# Designing a nanobody against an actinomycete heme-binding protein

A phenylalanine on a target loop lies at the heart of this site, surrounded by binder side chains. The target is a heme-binding protein from Actinomycetes, possibly just one domain of it, and the binder is a 125-residue nanobody. Every structure and binding effect described here is a computed prediction, not a measurement.

Target sequence: MTALSQALAIVEHVRTSAEESGLRVSCSVVDAQGHEIVTMRMDRATWFTPGIARVKAQTAAALKRDTSALGALREAFPDLLDQVGEQLSFTPTTLSGGVIHASGVAVGVSGAHPDQDVSLAKGAIAHVLDG

Starting nanobody: EVQLVESGGGLVQPGGSLRLSCAASGVTNNFPLMGWFRQAPGKGREFVATHLRINNNGRTNYADSVKGRFTISRDNAGNSVYLQMNSLRAEDTAVYYCLFDNLFPDGVSSDFMYWGQGTQVTVSS

Predicted complex (target, then binder):
Amino acid sequence: MTALSQALAIVEHVRTSAEESGLRVSCSVVDAQGHEIVTMRMDRATWFTPGIARVKAQTAAALKRDTSALGALREAFPDLLDQVGEQLSFTPTTLSGGVIHASGVAVGVSGAHPDQDVSLAKGAIAHVLDG
Amino acid sequence: EVQLVESGGGLVQPGGSLRLSCAASGVTNNFPLMGWFRQAPGKGREFVATHLRINNNGRTNYADSVKGRFTISRDNAGNSVYLQMNSLRAEDTAVYYCLFDNLFPDGVSSDFMYWGQGTQVTVSS
């Protein structure tokens, strides 16, 4: 399965799972180097959710960890991520919903509660990359 | 297996100075983020200072309570970080921990952030 085929399968799994739960989200998939492969916005997902999903995926890929794991780092180092962002092409986010896989592929989901964003990303990763 | 070892702690009178050191062993790549935290008895771990270096651009940041008194520095080529503590006060009494984080590792790992075991600093007359 190609990188594009995997990414398309991931966003489709997110889309169908979100529809089954009555959610409207955006999902972005990036490779291990942080290159965007695909970003999907469900019909009626709010206009800013694709951008947030991209930043979540980019952050997880760049820092090689789930974005939920960065909250403690920001609390411990108040200005760190802004300083990192000044030296990168984007500012890392600590918003939950960016999830990294052992392969280095990262998935960002935005538009639902933080736990739901994470569950959608993890479910799609497990189905497509671990199945 | 990266291990961080702090040294330089001890007992000092108010107004005195100490220099803490922390060195990584077991190897390494570049660590863009190096820092110091402290934990006083009965309190949570609090930020003291960081040194962030990406693409030869070094930046430091300090907690307000230590600005002007503490200076963080690192080896240019090594994996060591230092904390020069001047004009020490009783409220600086704590266990000091160093932290290294490999912000941009080559692969996915569960251990990107490494903490030292701590060194006691006691400021007392």
């Amino acid at each position: 399965m190609t990188a594009l085929s995997q990414a398309l399968a991931i966003v489709e799994h997110v889309r169908t799972s979100a529809e089954e739960s009555g959610l409207r989200v955006s999902c972005s998939v990036v490779d291990a180097q942080g290159h965007e492969i695909v970003t999907m916005r469900m019909d009626r997902a709010t206009w800013f959710t694709p951008g947030i999903a991209r930043v979540k995926a980019q952050t997880a890929a760049a820092l090689k960890r789930d974005t939920s794991a960065l909250g403690a780092l920001r609390e411990a180092f108040p200005d760190l991520l802004d300083q990192v962002g000044e030296q990168l092409s984007f500012t890392p986010t600590t918003l939950s919903g960016g999830v990294i896989h052992a392969s280095g592929v990262a998935v960002g989901v935005s538009g639902a509660h933080p736990d739901q964003d994470v569950s959608l990303a993890k479910g799609a990763i497990a189905h497509v990359l671990d199945g | 297996e990266v291990q961080l070892v702090e040294s330089g702690g001890g007992l000092v009178q108010p107004g005195g100075s100490l220099r803490l050191s922390c060195a990584a062993s077991g190897v390494t790549n570049n660590f863009p983020l190096m820092g110091w935290f402290r934990q006083a008895p009965g309190k949570g771990r609090e930020f003291v200072a960081t040194h962030l270096r990406i693409n030869n651009n070094g930046r430091t940041n300090y907690a307000d309570s230590v600005k002007g008194r503490f200076t963080i520095s690192r080896d240019n080529a090594g994996n060591s970080v230092y904390l020069q503590m001047n004009s020490l006060r009783a409220e600086d009494t704590a266990v000091y921990y160093c932290l290294f984080d490999n912000l941009f590792p080559d692969g996915v790992s569960s251990d990107f952030m490494y903490w030292g075991q701590g060194t006691q600093v006691t400021v007392s007359s």

Numbering runs sequentially along each chain, with no antibody scheme. The nanobody's Leu33, Phe37, Phe47, Thr50 and Leu99 gather around that phenylalanine, target Phe77. Of its binding loops, CDR2 follows the target helix from Leu80 to Gln87, while CDR3 covers Leu63 to Arg65 and reaches Ile100. Each design swaps binder residues in the current lead, initially this starting sequence.

## 1. Arg59→Lys

Arg59, in CDR2, forms a salt bridge with target Glu86. Is Arg59→Lys positive, negative or null for predicted affinity?

Result: Null, most likely, so the lead stays. Lysine makes the same bridge, suggesting that either positive side chain serves here.

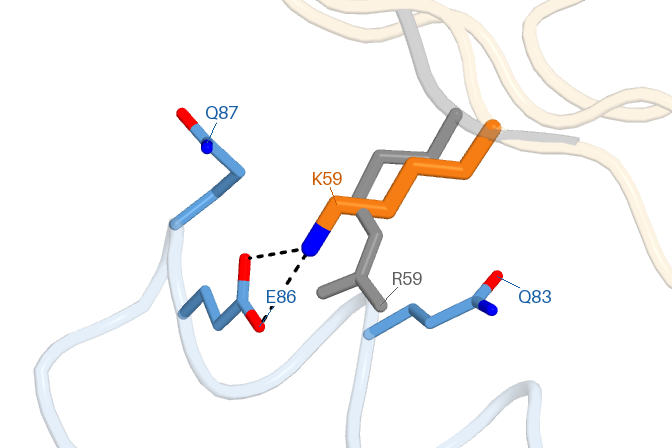
Arg59→Lys near Gln83, Glu86 and Gln87, with the old side chain gray, the new one orange and target residues blue. Dashes in these pictures mark polar contacts in a single prediction; only those that persist from model to model count as bonds in the text.

## 2. Phe104→Met

Phe104, in CDR3, rests against target Leu63 and Leu88. How does Phe104→Met alter recognition of the target?

Result: Predicted recognition worsens, and phenylalanine stays. The variant has no reliable pose. Methionine is hydrophobic too, but its flexible chain may fill this spot less well than a flat ring.

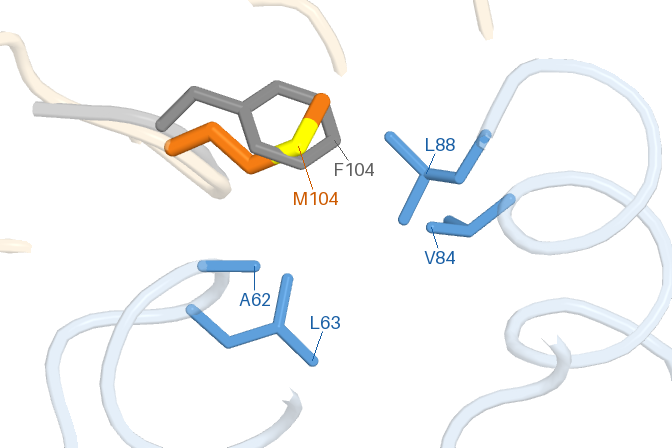
Phe104→Met beside target Ala62, Leu63, Val84 and Leu88.

## 3. Leu99→Ile and Leu103→Asn

In CDR3, Leu99 presses on target Phe77, while Leu103 grazes Ala62, Leu63, Arg65 and Val84. What is the call on this pair: keep, cut or indifferent?

Result: Cut; predicted binding worsens sharply. No dependable pose emerges. Branching nearer the backbone at 99 or added polarity at 103 could be responsible, but the two cannot be separated.

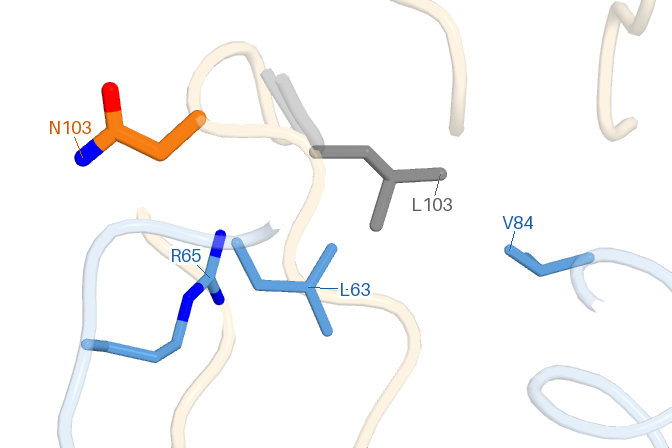
Leu103→Asn, overlaid on the earlier design's pose, near target Leu63, Arg65 and Val84.

## 4. Ile54→Val and Val108→Trp

Ile54, in CDR2, lies against target Val84 and Gln87. Val108, in CDR3, meets target Ile100 and Ala102. Is this variant a gain, a loss or neutral?

Result: A predicted loss, so neither swap is kept. Its placement is uncertain. Valine may fall short of the helix, or tryptophan may crowd the target's surface.

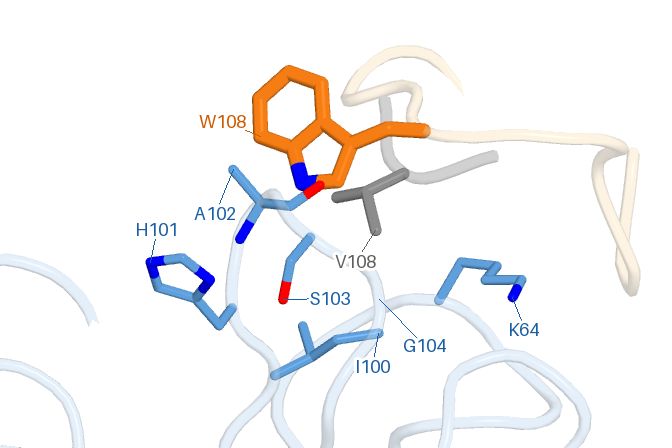
Val108→Trp beside target Lys64 and the stretch from Ile100 to Gly104.

## 5. Phe104→Ser

The binder's Phe104 sets its ring against target Leu63 and Leu88. Can Phe104→Ser be regarded as beneficial for engaging the target?

Result: No, it is predicted to be strongly detrimental, and is dropped. No trustworthy pose is found. Small, polar serine probably leaves the leucines uncovered, which would explain a steeper fall than with methionine.

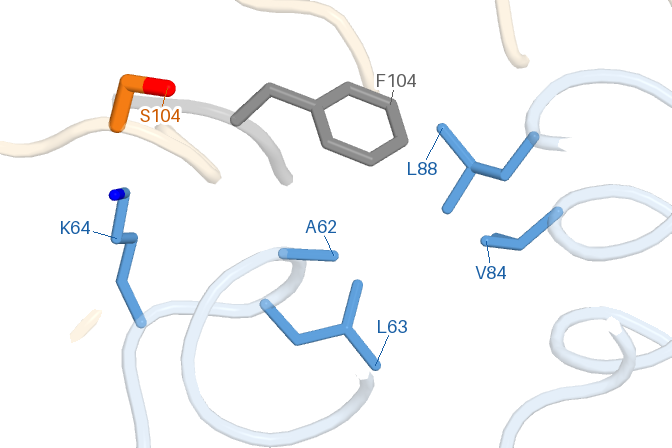
Phe104→Ser near target Ala62, Leu63, Lys64, Val84 and Leu88.

## 6. Ile54→Met and Leu103→Ala

The binder's Ile54 contacts target Val84 and Gln87, and its Leu103 skims Ala62, Leu63, Arg65 and Val84. Does the pair rate as positive, negative or null?

Result: Strongly negative for predicted affinity, so the lead stands. The pose is unresolved. Both designs that replace Leu103 fare badly, hinting that it matters despite its light contacts, though each includes another swap.

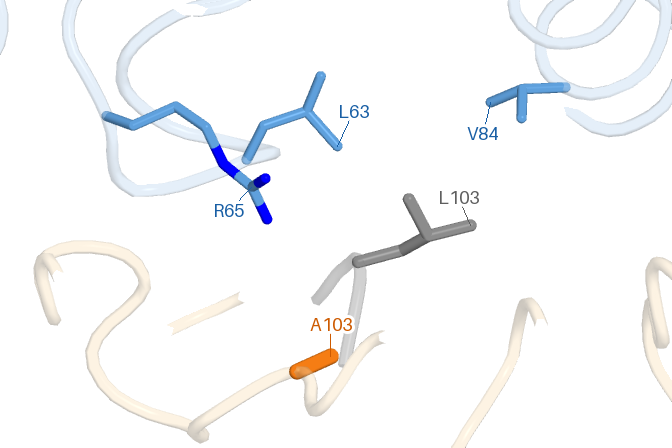
Leu103→Ala, overlaid on the earlier design's pose, near target Leu63, Arg65 and Val84.

## 7. Thr50→Trp

Thr50, in CDR2, touches target Phe77. What does Thr50→Trp do to recognition?

Result: Predicted recognition improves greatly, and this design becomes the current lead. Tryptophan keeps the Phe77 contact, extends to Leu80 and Gln83, and hydrogen-bonds to the backbone of target Pro78. Binder Arg59 also gains a hydrogen bond to Gln83. The indole ring probably fills space that threonine leaves empty, with its NH anchoring it.

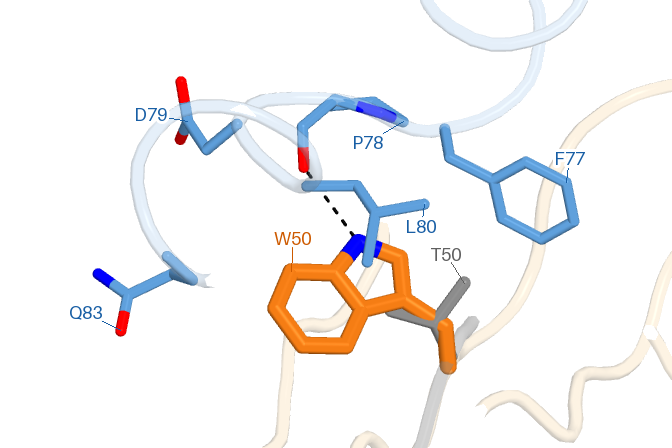
Thr50→Trp among target Phe77, Pro78, Asp79, Leu80 and Gln83.

## 8. Phe104→Gln

In the current lead, Phe104 nestles against target Ala62, Leu63 and Leu88. Should Phe104→Gln be kept, cut or met with indifference?

Result: Cut; predicted binding is much worse, with no credible pose. Glutamine is about as long as methionine but polar, and this patch seems to want both a nonpolar surface and a ring's bulk.

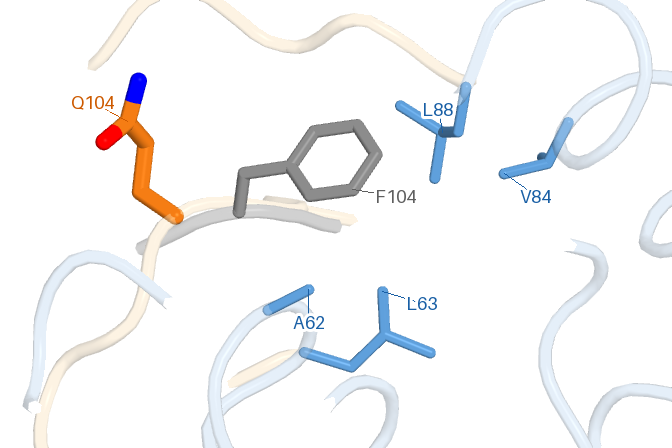
Phe104→Gln, overlaid on the earlier design's pose, near target Ala62, Leu63, Val84 and Leu88.

## 9. Leu52→Ser and Ile54→Ser

In CDR2, Leu52 covers target Leu80, Gln83 and Val84, and Ile54 covers Val84 and Gln87. Which label fits the pair: gain, loss or neutral?

Result: A large predicted loss, and both swaps are discarded. Neither serine holds a steady contact, probably leaving the helix's hydrophobic face bare. Binder Phe37 loses target Phe77, and Phe104 loses Leu88. New contacts from binder Asn61 to Asp79, and from Asp101 to Leu73 and Phe77, do not compensate.

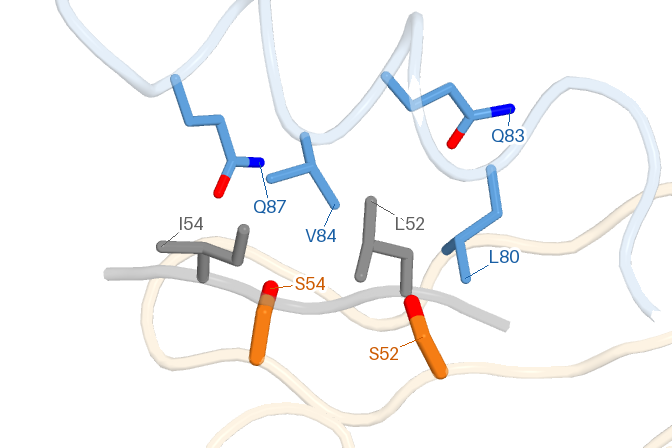
Leu52→Ser and Ile54→Ser opposite target Leu80, Gln83, Val84 and Gln87.

## 10. Asn57→Ala and Asp106→Ser

Asn57, in CDR2, leans on target Gln87, while Asp106, in CDR3, brushes target Lys64. Does this pair benefit engagement?

Result: No, it is predicted to be inconsequential, and the lead is unchanged. Alanine only grazes Gln87, and serine still brushes Lys64. Both original contacts appear peripheral.

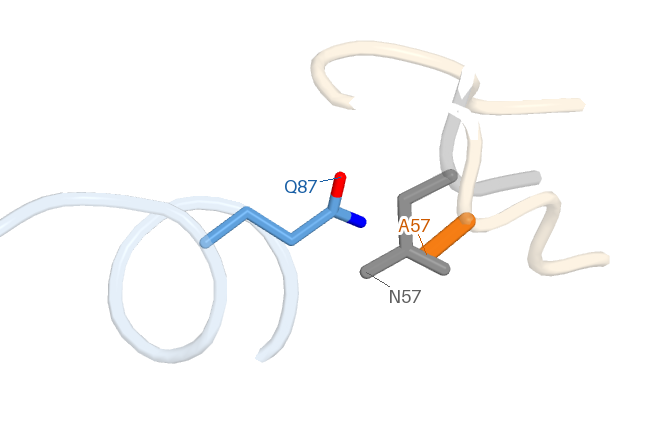
Asn57→Ala beside target Gln87.

## 11. Val108→Asp

The binder's Val108 sits on target Ile100, His101 and Ala102. Would you rate Val108→Asp positive, negative or null?

Result: Negative for affinity, most likely, so valine remains. Aspartate makes no lasting contact. Its charge probably prefers water to this largely nonpolar patch.

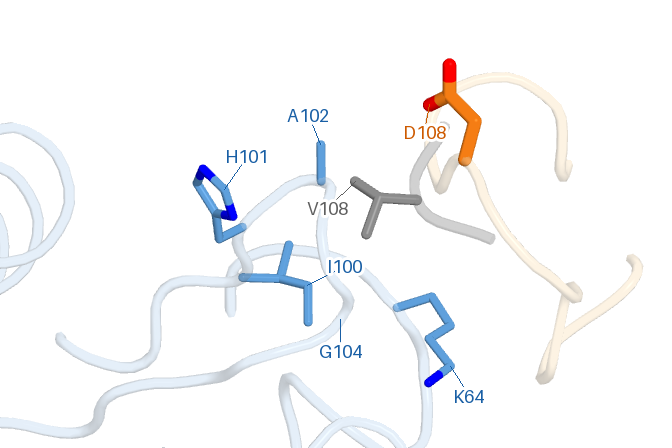
Val108→Asp near target Lys64, Ile100, His101, Ala102 and Gly104.

## 12. Asn57→Ser

The binder's Asn57 rests on target Gln87. How does Asn57→Ser affect recognition?

Result: Predicted recognition is essentially unchanged, and the lead keeps asparagine. Serine makes only glancing contact with Gln87, again suggesting that little depends on this position.

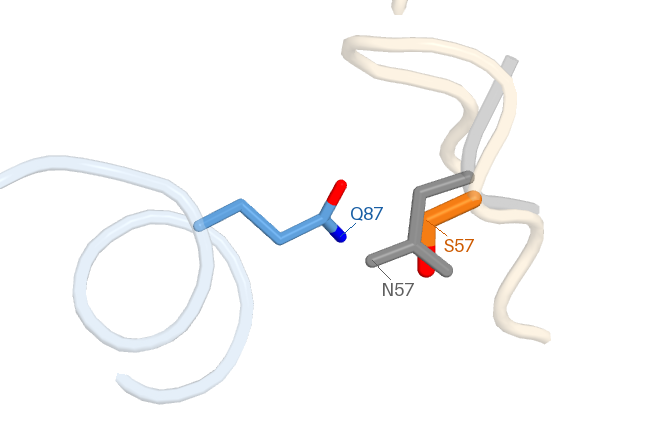
Asn57→Ser beside target Gln87.

## 13. Asn102→Gln and Gly107→Ser

In CDR3, Asn102 lightly touches target Arg65, and Gly107 lightly touches Lys64. What is your call: keep, cut or indifferent?

Result: Keep; predicted binding improves, making this the current lead. Gln102 has no steady target contact and Ser107 still only skims Lys64, so their own contacts do not explain the gain. Binder Phe104 now reaches target Val84, perhaps because the loop settles differently. Neither swap can be credited alone.

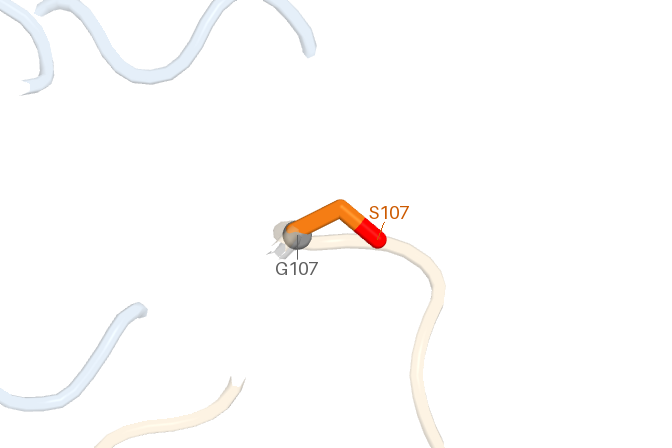
Gly107→Ser, with no target residue near enough to draw.

## 14. Trp50→Thr and Val108→Leu

The binder's Trp50 spans target Phe77, Leu80 and Gln83 and bonds to the Pro78 backbone. Its Val108 contacts Ile100 and Ala102. Is the pair a gain, a loss or neutral?

Result: A large predicted loss, so the lead holds. Thr50 retains only Phe77, and binder Arg59 loses its bond to Gln83. Leu108 keeps valine's contacts and adds Lys64. Given design 7, removing tryptophan is the likely cause, while leucine's own effect is unknown.

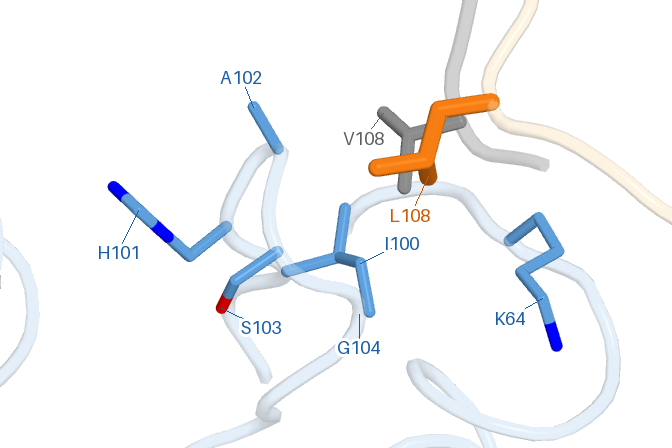
Val108→Leu beside target Lys64 and the stretch from Ile100 to Gly104.

## 15. Phe112→His

Phe112, in CDR3, lies against target Arg65. Can Phe112→His be counted as beneficial?

Result: Yes, it is predicted to be beneficial, and it joins the current lead. Histidine lies against the same arginine, so the contacts offer no clear explanation. A smaller, more polar ring may suit these charged surroundings.

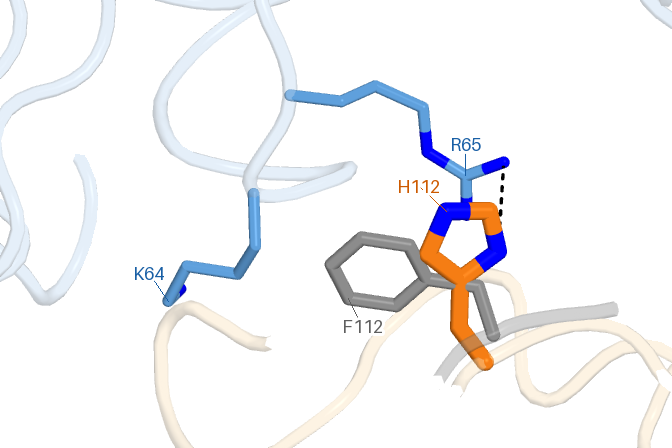
Phe112→His beside target Lys64 and Arg65.

## 16. Pro105→Ile

Pro105, in CDR3, sits against target Lys64. Is Pro105→Ile positive, negative or null for affinity?

Result: Strongly negative, by prediction, and proline stays. Isoleucine scarcely reaches Lys64. Binder Leu103 loses its backbone hydrogen bond to target Arg65, and Phe104 loses Ala62. Proline's rigid ring probably holds these neighbours in position.

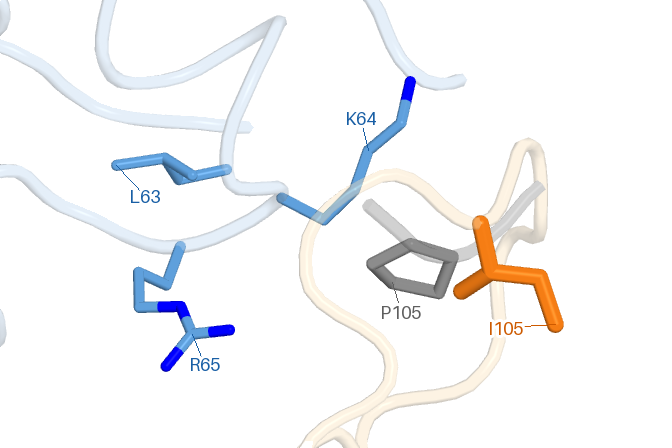
Pro105→Ile near target Leu63, Lys64 and Arg65.

## 17. Leu52→Asp

The binder's Leu52 fits against target Leu80, Gln83 and Val84. How does Leu52→Asp change recognition?

Result: Predicted recognition worsens greatly, and the swap is rejected. Aspartate only brushes Leu80. Binder Ile54 loses Gln87, Arg59 its bond to Gln83, and Phe104 its contact with Leu88, although Leu103 gains Leu63. Burying a charge against this hydrophobic face is probably costly enough to disturb both loops.

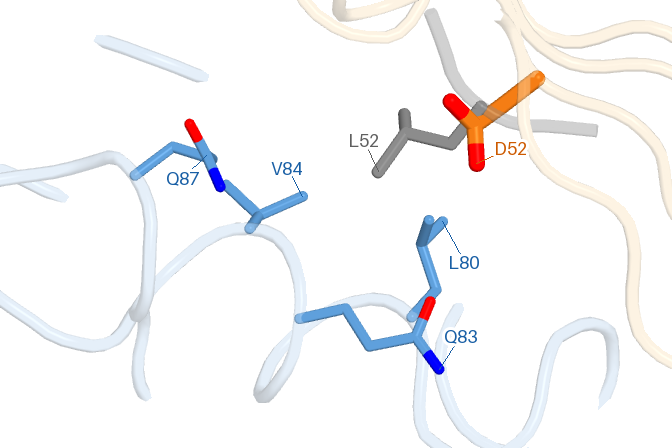
Leu52→Asp opposite target Leu80, Gln83, Val84 and Gln87.

## The final nanobody

Design 15 is the best overall, carrying Thr50→Trp, Asn102→Gln, Gly107→Ser and Phe112→His. Its interface is modelled with confidence, and its predicted binding is far better than the starting nanobody's.

Final sequence: EVQLVESGGGLVQPGGSLRLSCAASGVTNNFPLMGWFRQAPGKGREFVAWHLRINNNGRTNYADSVKGRFTISRDNAGNSVYLQMNSLRAEDTAVYYCLFDQLFPDSVSSDHMYWGQGTQVTVSS

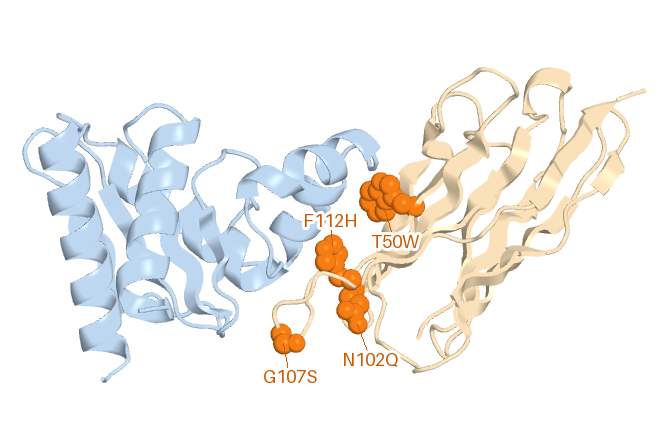
The final complex, with the target pale blue, the binder pale orange and side chains that differ from the start as orange spheres.

## What this target wants

The predictions favor hydrophobic cover around target Phe77 and the adjoining helix. Binder Trp50 brings the largest gain, combining broad packing with a hydrogen bond to the Pro78 backbone. Leu33, Phe37 and Leu99 also surround Phe77, though none is tested alone. Leu52 supplies a nonpolar side chain for target Leu80 and Val84, with Ile54 alongside, and binder position 59 offers a positive charge to target Glu86.

In CDR3, they favor an aromatic ring at 104 against target Leu63 and Leu88, proline at 105, and a compact nonpolar residue at 108. Near target Arg65, binder Asp101 forms a salt bridge, Leu103 contributes a backbone hydrogen bond, and histidine outperforms phenylalanine at 112. Gln102 and Ser107 help as a pair, while positions 57 and 106 appear tolerant.

The predictions argue against polar or charged residues at binder positions 52, 104 and 108, against shrinking Trp50, and against replacing Pro105. Leu103 is probably best left alone too.